# Fitting an antibody to fruit fly mRpL10

A tyrosine offers a partner both a broad ring to rest against and a hydroxyl to hydrogen-bond with. One sits among isoleucines and charged residues in a helical stretch of this target, the Drosophila melanogaster large ribosomal subunit protein uL10m (mRpL10).

Target sequence: RGKINIQRPKAPHYERARVVAVTQPKYPELPKAKSCFKTRAERTQQQQENPYNEIIAREVRNWLDHSRLVAFFHLSSITADDIFRVRVQLHKQNLHLKSYGSKIIEQAVKNTRYEAIVPLFHSNHCIVFSPDPEKTAALLRIVRRVPQMVLLGGIVEETMLSRNQLVAYAQMPGLHAVQAQLVQTLSQAPGHLIQQLQAHQNSFVQVLDVHAKNQMNEETPKST

Starting antibody Fv: VH: EVQLVQSGAEVKKPGESLKISCKGSGYSFTHYWIGWVRQMPGKGLEWMGIIYPSDSYTRYSPSFQGQVTISADKSITTAYLQWSSLKASDTAMYYCARPEYGDAWYFDLWGQGTLVTVSS VL: DIVMTQTPLSSPVTLGQPASISCRSSQSLVHSYGNTYLSWLQQRPGQPPRLLIYKISNRFSGVPDRFSGSGAGTDFTLKISRVEAEDVGVYYCMQATQFPYTFGGGTKVEIK

The predicted pose of the binder on its target:
């Protein structure tokens, strides 16, 4: 509770983010200016006088505001050729792979509803943007073959989704007319609703399985 | 295909105005910065400024501040470089370029160039 | 503004021999977030610039592996392991760590 949660801030799940938000560590005051005298003025001035970060933050904000699908990934060590190849594959599906510095992302989302995504960028990462939320299935299919990209979660129709919620969303193509409302429902009651949808799918598979076994029994023509 | 296509060569006299264009196609024009680079005859390259077409936010290199106007019309995916009064020293090749920001920060997309000749 | 100084200004090279181009910046190009945004561009006669190398040593797509970049901090090098006839042109280093972005003065590579 007073313990610093250094071990947990690098595992950013939306559900766990709410628990972490209620636990605030307190640090003892640092000794005087020996460590910080030069850097105090430089930190403040450097943040305010670093205009190319503002240039890039503007781009990040625009991608967030105009993308109906945003997916966040942890990025393990990967060659420049391999990541470029993945970027080309994604671009063909109107999926735009980007990487930005964490402080730039923090600046871009400051004072917005997107501030909750900042903890996702404490480790090496990348982001995929798209105007087409129906491309979520294609995204996951392409990334499945890229073990260096580990899905952390995403945003669909301005609603934040966990990894499991985003995977569940991708499995329901053809719900375009209600996608924003479905995404909101998944966010508010995620485990229960997702389990009901998956249970329905599993029940349908089980019915097919029983039908197939009855077909193996050649004496019962009543099964088709 | 992704490309930047610039307007054709211009021959002008000192004191005349000029507006040259750079049309972006094959990509989401408003999601990217676009900038202008000057190359004087026999000289190297110099960045003039950059613009974000979504909101027309513009940054100029200090030596070009007040010398030119950079603008964009996002409805026709076109950026512009404009002089109100040309000088002979404005004779140069002008390129537009689209920076790709992100972790890589590379500059892979360039227009073909617009030669501007200002002679008395 | 960050000043980029290239050497040599001209590099006449026999076909198949290596070429080496140096670029020095007036201050560190290491961005506060740890990356170094140093690029190499090629400009063939009568053509716009073409990206070769980004972030010191990463070859852009379609660039032959005879081109390589190295360096750190303020000192950077572009190497062409075996110069071909199509490599004739002017080579520029460019920094994008700080706006305004600035170029080196250029190095003309030509076949002697």
């Amino acid at each position: 509770r007073g313990k610093i949660n250094i071990q947990r801030p690098k595992a950013p799940h939306y559900e766990r983010a709410r628990v972490v938000a209620v636990t605030q560590p307190k640090y003892p005051e640092l000794p005087k200016a020996k460590s910080c005298f030069k850097t105090r003025a430089e930190r403040t001035q450097q943040q305010q006088e670093n205009p190319y970060n503002e240039i890039i933050a503007r781009e990040v904000r625009n991608w967030l505001d105009h993308s109906r699908l945003v997916a966040f990934f942890h990025l393990s060590s990967i060659t420049a050729d391999d990541i470029f190849r993945v970027r080309v594959q994604l671009h063909k599906q109107n999926l735009h792979l980007k990487s930005y510095g964490s402080k730039i992302i923090e600046q871009a989302v400051k004072n917005t509803r997107y501030e909750a995504i900042v903890p996702l960028f404490h480790s090496n990462h990348c982001i995929v943007f798209s105007p087409d939320p129906e491309k979520t299935a294609a995204l996951l299919r392409i990334v499945r073959r890229v073990p260096q990209m580990v899905l952390l979660g995403g945003i669909v129709e301005e609603t934040m989704l966990s990894r499991n919620q985003l995977v569940a969303y991708a499995q329901m193509p053809g719900l375009h007319a209600v996608q924003a409302q479905l995404v909101q429902t998944l966010s508010q009651a995620p485990g229960h609703l997702i389990q009901q949808l998956q249970a329905h799918q599993n029940s349908f598979v089980q019915v097919l399985d029983v039908h197939a076994k009855n077909q193996m029994n050649e004496e019962t023509p009543k099964s088709t | 295909e992704v490309q930047l296509v610039q307007s054709g060569a211009e021959v002008k006299k000192p004191g005349e105005s000029l507006k040259i264009s750079c049309k972006g196609s094959g990509y989401s024009f408003t999601h990217y910065w676009i900038g202008w680079v000057r190359q004087m005859p026999g000289k190297g390259l110099e960045w003039m400024g950059i613009i974000y077409p979504s909101d027309s936010y513009t940054r100029y290199s200090p030596s070009f501040q007040g010398q030119v106007t950079i603008s964009a019309d996002k409805s026709i995916t076109t950026a512009y470089l404009q002089w109100s009064s040309l000088k002979a020293s404005d004779t140069a090749m002008y390129y537009c370029a689209r920076p790709e920001y992100g972790d890589a920060w590379y500059f892979d997309l360039w227009g073909q160039g617009t030669l501007v000749t200002v002679s008395s | 503004d960050i000043v980029m100084t290239q050497t040599p200004l001209s590099s006449p090279v026999t076909l198949g021999q290596p070429a080496s181009i140096s670029c020095r910046s007036s201050q560190s190009l290491v961005h506060s977030y740890g990356n170094t945004y140093l690029s190499w561009l090629q400009q063939r006669p009568g053509q716009p610039p073409r990206l070769l190398i980004y972030k010191i040593s990463n070859r852009f797509s379609g660039v032959p592996d005879r081109f390589s970049g190295s360096g750190a901090g303020t000192d950077f090098t572009l190497k062409i392991s075996r110069v071909e006839a199509e490599d004739v042109g002017v080579y520029y280093c460019m920094q994008a760590t700080q706006f305004p972005y600035t170029f080196g003065g250029g190095t003309k590579v030509e076949i002697k």

Binder residues are marked HC (heavy chain) or LC (light chain) and numbered sequentially along each chain; unmarked residues belong to the target. Every structure, gain, loss and tie described here was computed rather than measured. Each round mutated the incumbent, the best design so far.

## Round 1

With HC tryptophan 105 to tyrosine, predicted binding came out as poor as the incumbent's. Neither ring at this CDR-H3 position gave a reliable model of the complex, so the starting design stayed.

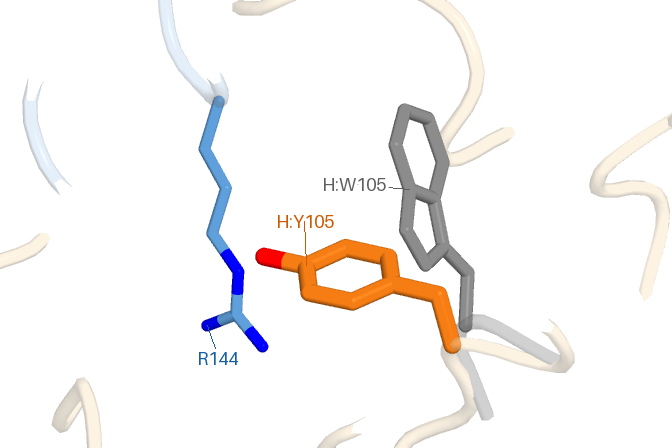
HC tryptophan 105 (gray) to tyrosine (orange), with target Arg144 (blue) and the old binder overlaid on the new pose. Here and below, any dashes link polar atoms that lie close in one sampled model; the text follows the consensus of the predictions, so the two can differ.

## Round 2

Swapping LC tyrosine 33 to asparagine and LC serine 61 to valine left an equally poor predicted binder. These CDR-L1 and CDR-L2 mutations yielded no trustworthy contacts to interpret and were dropped.

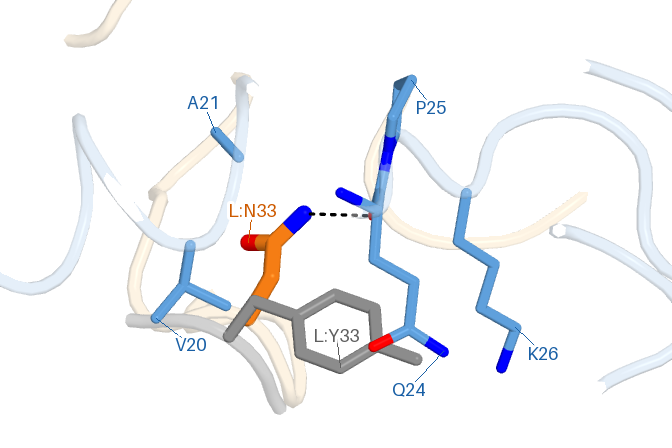
Overlay of LC tyrosine 33 to asparagine, with target Val20, Ala21 and Gln24 to Lys26.

## Round 3

HC proline 99 to isoleucine, HC glutamate 100 to aspartate, HC aspartate 103 to glutamate and HC tryptophan 105 to phenylalanine were predicted to render binding far stronger.

The antibody now had a definite placement. In CDR-H3, HC Asp100 formed a salt bridge with Lys98 despite lying near the like-charged Glu59, and HC Glu103 bridged to Arg87 and Lys98. HC Phe105 lay against Tyr52 and Ile56, while HC Ile99 made no lasting contact. The acids' new lengths plausibly suited this basic patch, but no mutation could be credited individually. All four were kept.

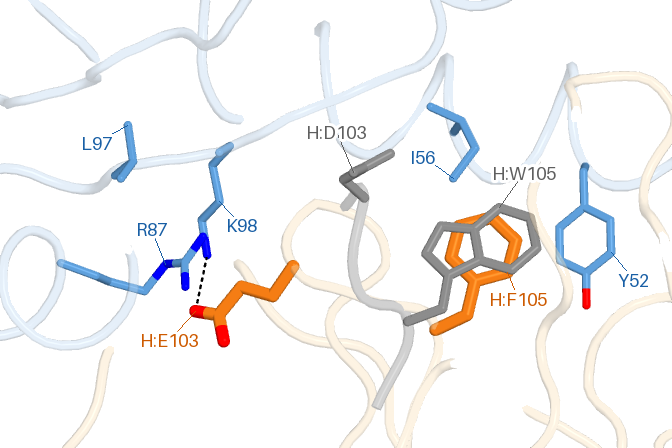
Overlay of HC aspartate 103 to glutamate and HC tryptophan 105 to phenylalanine, with target Tyr52, Ile56, Arg87 and Lys98.

## Round 4

With HC threonine 30 to glutamine, HC serine 54 to leucine and HC tyrosine 57 to glutamine, modelled binding came out far weaker.

Previously, HC Ser54 and the HC Thr30 backbone had hydrogen-bonded to Asn62, while HC Tyr57 leaned on Glu54 and Arg58. Afterwards the antibody could not be placed reliably. Losing a small hydrogen-bonding group and a flat ring from CDR-H2 may have been responsible. The incumbent stayed.

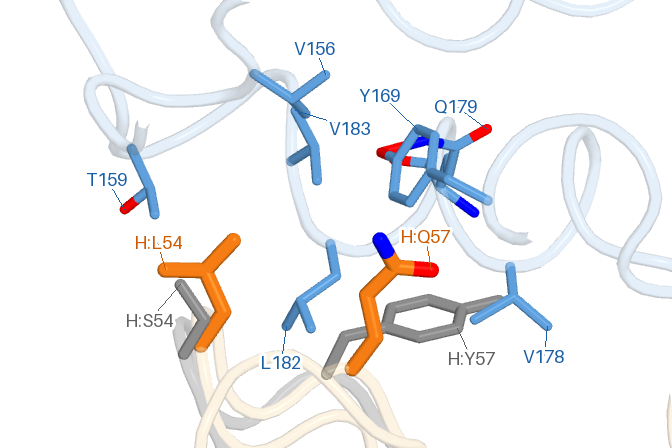
Overlay of HC tyrosine 57 to glutamine and HC serine 54 to leucine, with target residues including Val156, Tyr169 and Leu182.

## Round 5

Swapping HC phenylalanine 105 to leucine and LC tyrosine 54 to leucine left a design expected to bind much like the incumbent.

HC Phe105 had covered Tyr52 and Ile56, and the framework's LC Tyr54 had grazed Ala80; neither leucine held a contact. The antibody shifted, losing some packing but bringing HC Tyr32 onto Trp63, and HC Ile50 and HC Tyr57 onto Ile55, which perhaps compensated. Neither mutation was kept.

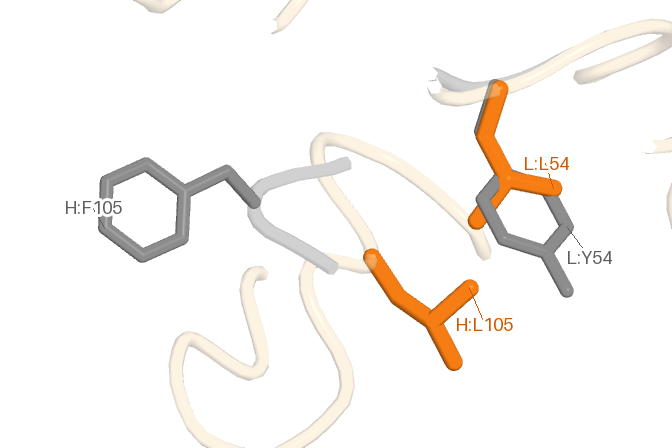
Overlay of HC phenylalanine 105 to leucine and LC tyrosine 54 to leucine.

## Round 6

HC alanine 104 to histidine, HC tyrosine 106 to glycine and HC leucine 109 to tyrosine rendered computed binding stronger, giving a new incumbent.

None of these CDR-H3 positions touched the target steadily, before or after, so the effect was probably indirect, perhaps through loop shape. HC Tyr32 gained packing against Trp63 and a hydrogen bond to Lys98, HC Tyr57 exchanged Glu54 for Ile55, and HC Glu103 lost its bridge to Lys98.

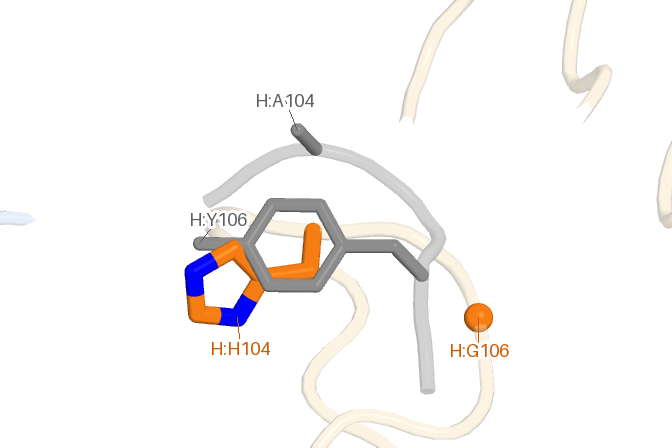
HC tyrosine 106 to glycine and HC alanine 104 to histidine.

## Round 7

With LC valine 30 to lysine and LC asparagine 58 to serine, predicted binding came out about level. LC position 30 engaged nothing consistently, and LC position 58 lost a faint touch on Ala80. A new hydrogen bond from LC Tyr33 to Asn53 brought no evident benefit, and the incumbent stayed.

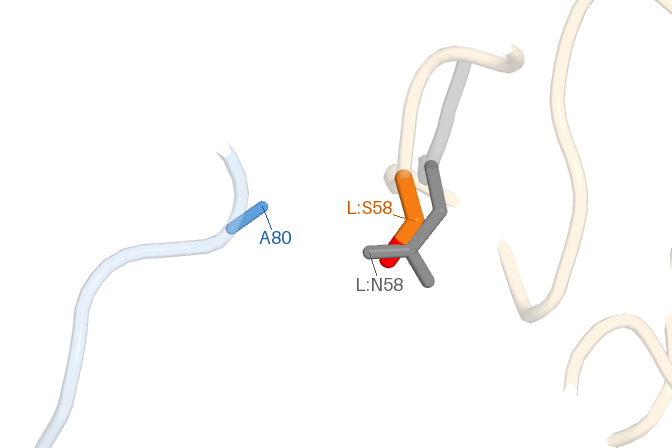
LC asparagine 58 to serine, with target Ala80.

## Round 8

Swapping LC threonine 97 to phenylalanine left modelled binding much the same. The larger CDR-L3 side chain only brushed Tyr52, as threonine had, so its ring apparently added little packing. LC Tyr33 gained contact with Asn53, and the LC Ser26 backbone with Gln24, but the mutation was dropped.

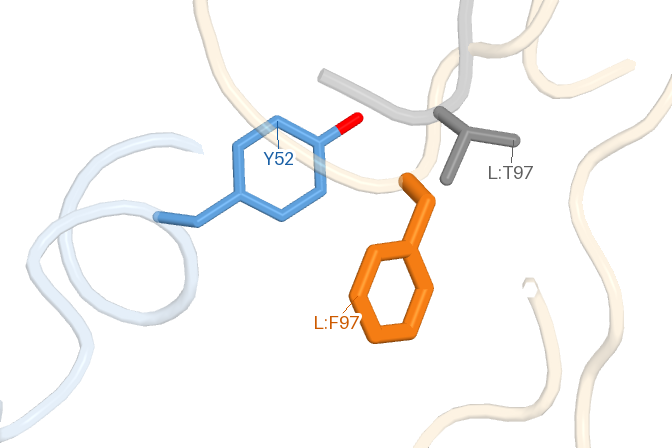
LC threonine 97 to phenylalanine, with target Tyr52.

## Round 9

LC valine 30 to lysine, alone, was predicted to leave the binder about equally potent. Neither CDR-L1 side chain held the target. Elsewhere, HC His31 reached Asn62 and HC Ile50 met Ile55, while LC Ser61 left Phe84. Valine stayed.

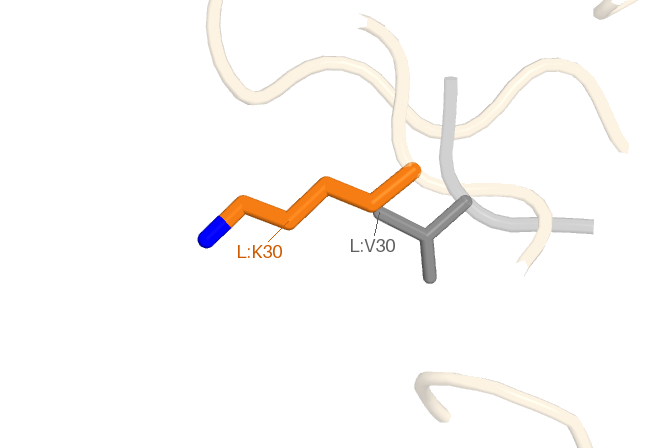
LC valine 30 to lysine.

## Round 10

With HC serine 28 to threonine, computed binding came out about equal to the incumbent's. This CDR-H1 position made no stable contact either way. Nearby HC His31 gained a hydrogen bond to Asn62 and, through its backbone, another to Trp63, but HC Phe105 slipped off Tyr52. The mutation was set aside.

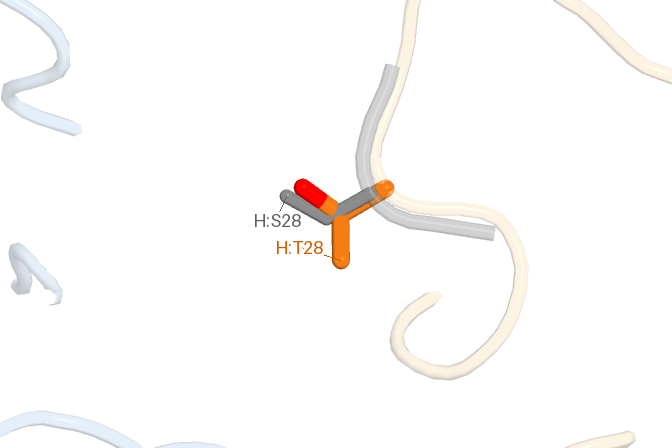
HC serine 28 to threonine.

## Round 11

Swapping HC serine 28 to threonine, HC histidine 104 to threonine and LC asparagine 58 to serine produced a slightly stronger predicted binder, and all three were kept.

Neither HC position engaged the target, and LC Ser58 skimmed Ala80 as asparagine had. The HC His31 bonds to Asn62 and Trp63 reappeared, but they had accompanied a tie in round 10, so the contacts did not clearly explain this small gain.

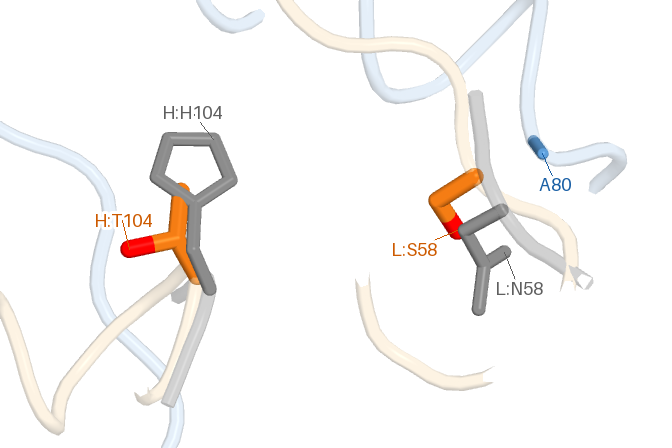
LC asparagine 58 to serine and HC histidine 104 to threonine, with target Ala80.

## Round 12

HC glycine 102 to aspartate and HC glutamate 103 to glutamine were predicted to render binding far weaker, and were discarded.

The HC Gly102 backbone had hydrogen-bonded to Glu59 and the Ser99 backbone. HC Asp102 still bonded to Ser99 but lost Glu59, pressed against Lys98 and Tyr100, and took over the Arg87 salt bridge. Neutral HC Gln103 merely grazed Phe84 and Arg87, and CDR-H1 lost hydrogen bonds to Trp63 and Lys98. Preserving a salt bridge was evidently insufficient, possibly because the loop fitted best with no side chain at HC position 102.

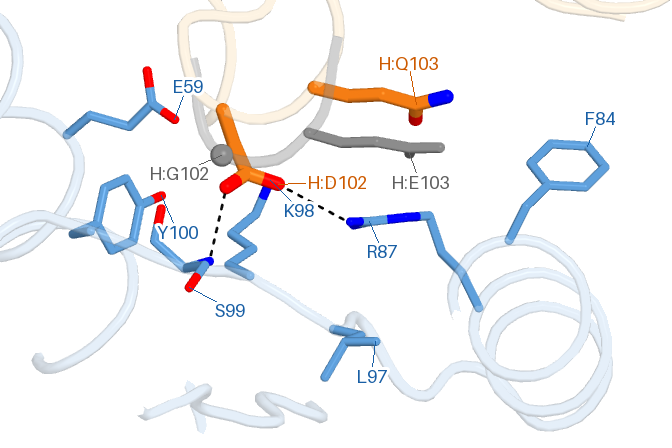
HC glycine 102 to aspartate and HC glutamate 103 to glutamine, with target Glu59, Phe84, Arg87 and Leu97 to Tyr100.

## Round 13

With HC tyrosine 52 to asparagine, LC serine 61 to tryptophan and LC threonine 97 to aspartate, modelled binding came out weaker.

HC Tyr52 had spread across Arg58, Glu59 and Asn62; asparagine retained only the hydrogen bond to Asn62. Bulky LC Trp61 met Val88 and His91 instead of Phe84, while LC Asp97 remained at the fringe of target Tyr52. CDR-H1 contacts also rearranged. Lost aromatic packing was a plausible cause, though it was not tested alone. The incumbent stayed.

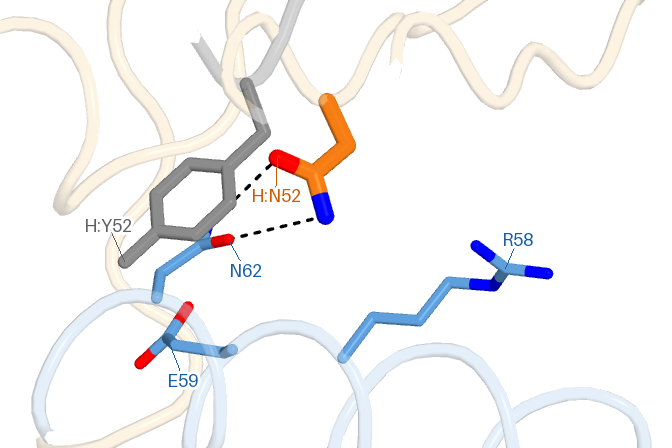
HC tyrosine 52 to asparagine, with target Arg58, Glu59 and Asn62.

## Round 14

Swapping LC valine 30 to lysine in the newer incumbent left expected binding essentially unchanged. Like valine, lysine found no steady partner on the target, and it was not kept.

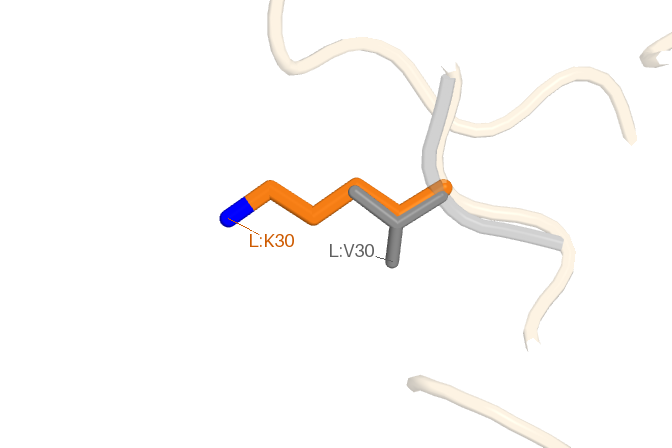
Overlay of LC valine 30 to lysine.

## What the predictions favored

The best design came from round 11 and was predicted to bind far better than the start. It carried the mutations to HC Thr28, Ile99, Asp100, Glu103, Thr104, Phe105, Gly106 and Tyr109, all in the heavy chain, plus LC Ser58.

Final sequence: VH: EVQLVQSGAEVKKPGESLKISCKGSGYTFTHYWIGWVRQMPGKGLEWMGIIYPSDSYTRYSPSFQGQVTISADKSITTAYLQWSSLKASDTAMYYCARIDYGETFGFDYWGQGTLVTVSS VL: DIVMTQTPLSSPVTLGQPASISCRSSQSLVHSYGNTYLSWLQQRPGQPPRLLIYKISSRFSGVPDRFSGSGAGTDFTLKISRVEAEDVGVYYCMQATQFPYTFGGGTKVEIK

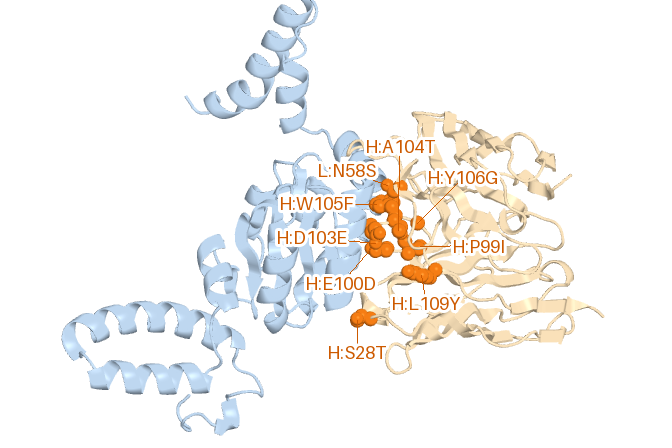
The final complex, with the target pale blue, the binder pale orange and side chains differing from the start as orange spheres.

The predictions favored aromatic rings along the target helix. HC Tyr101, HC Phe105, LC His31, LC Phe99 and LC Tyr101 gathered around target Tyr52, although leucine at HC position 105 was tolerated in one pairing. HC Trp33, HC Tyr52 and HC Tyr57 covered the stretch from Ile55 to Asn62, and HC His31 and HC Tyr32 met Trp63.

They also favored complementary charges: acids at HC positions 55, 100 and 103 facing Arg58, Lys98 and Arg87 respectively, and LC Arg59 facing Asp81. Small residues supplied close hydrogen bonds, HC Thr30 and HC Ser54 to Asn62, and HC Gly102 to Glu59 and Ser99.

They disfavored combinations that enlarged those small residues, stripped rings from CDR-H2 or moved the acid from HC position 103 to 102. Peripheral changes at LC positions 30 and 97 offered little, whereas CDR-H3 residues without contacts of their own appeared worth varying.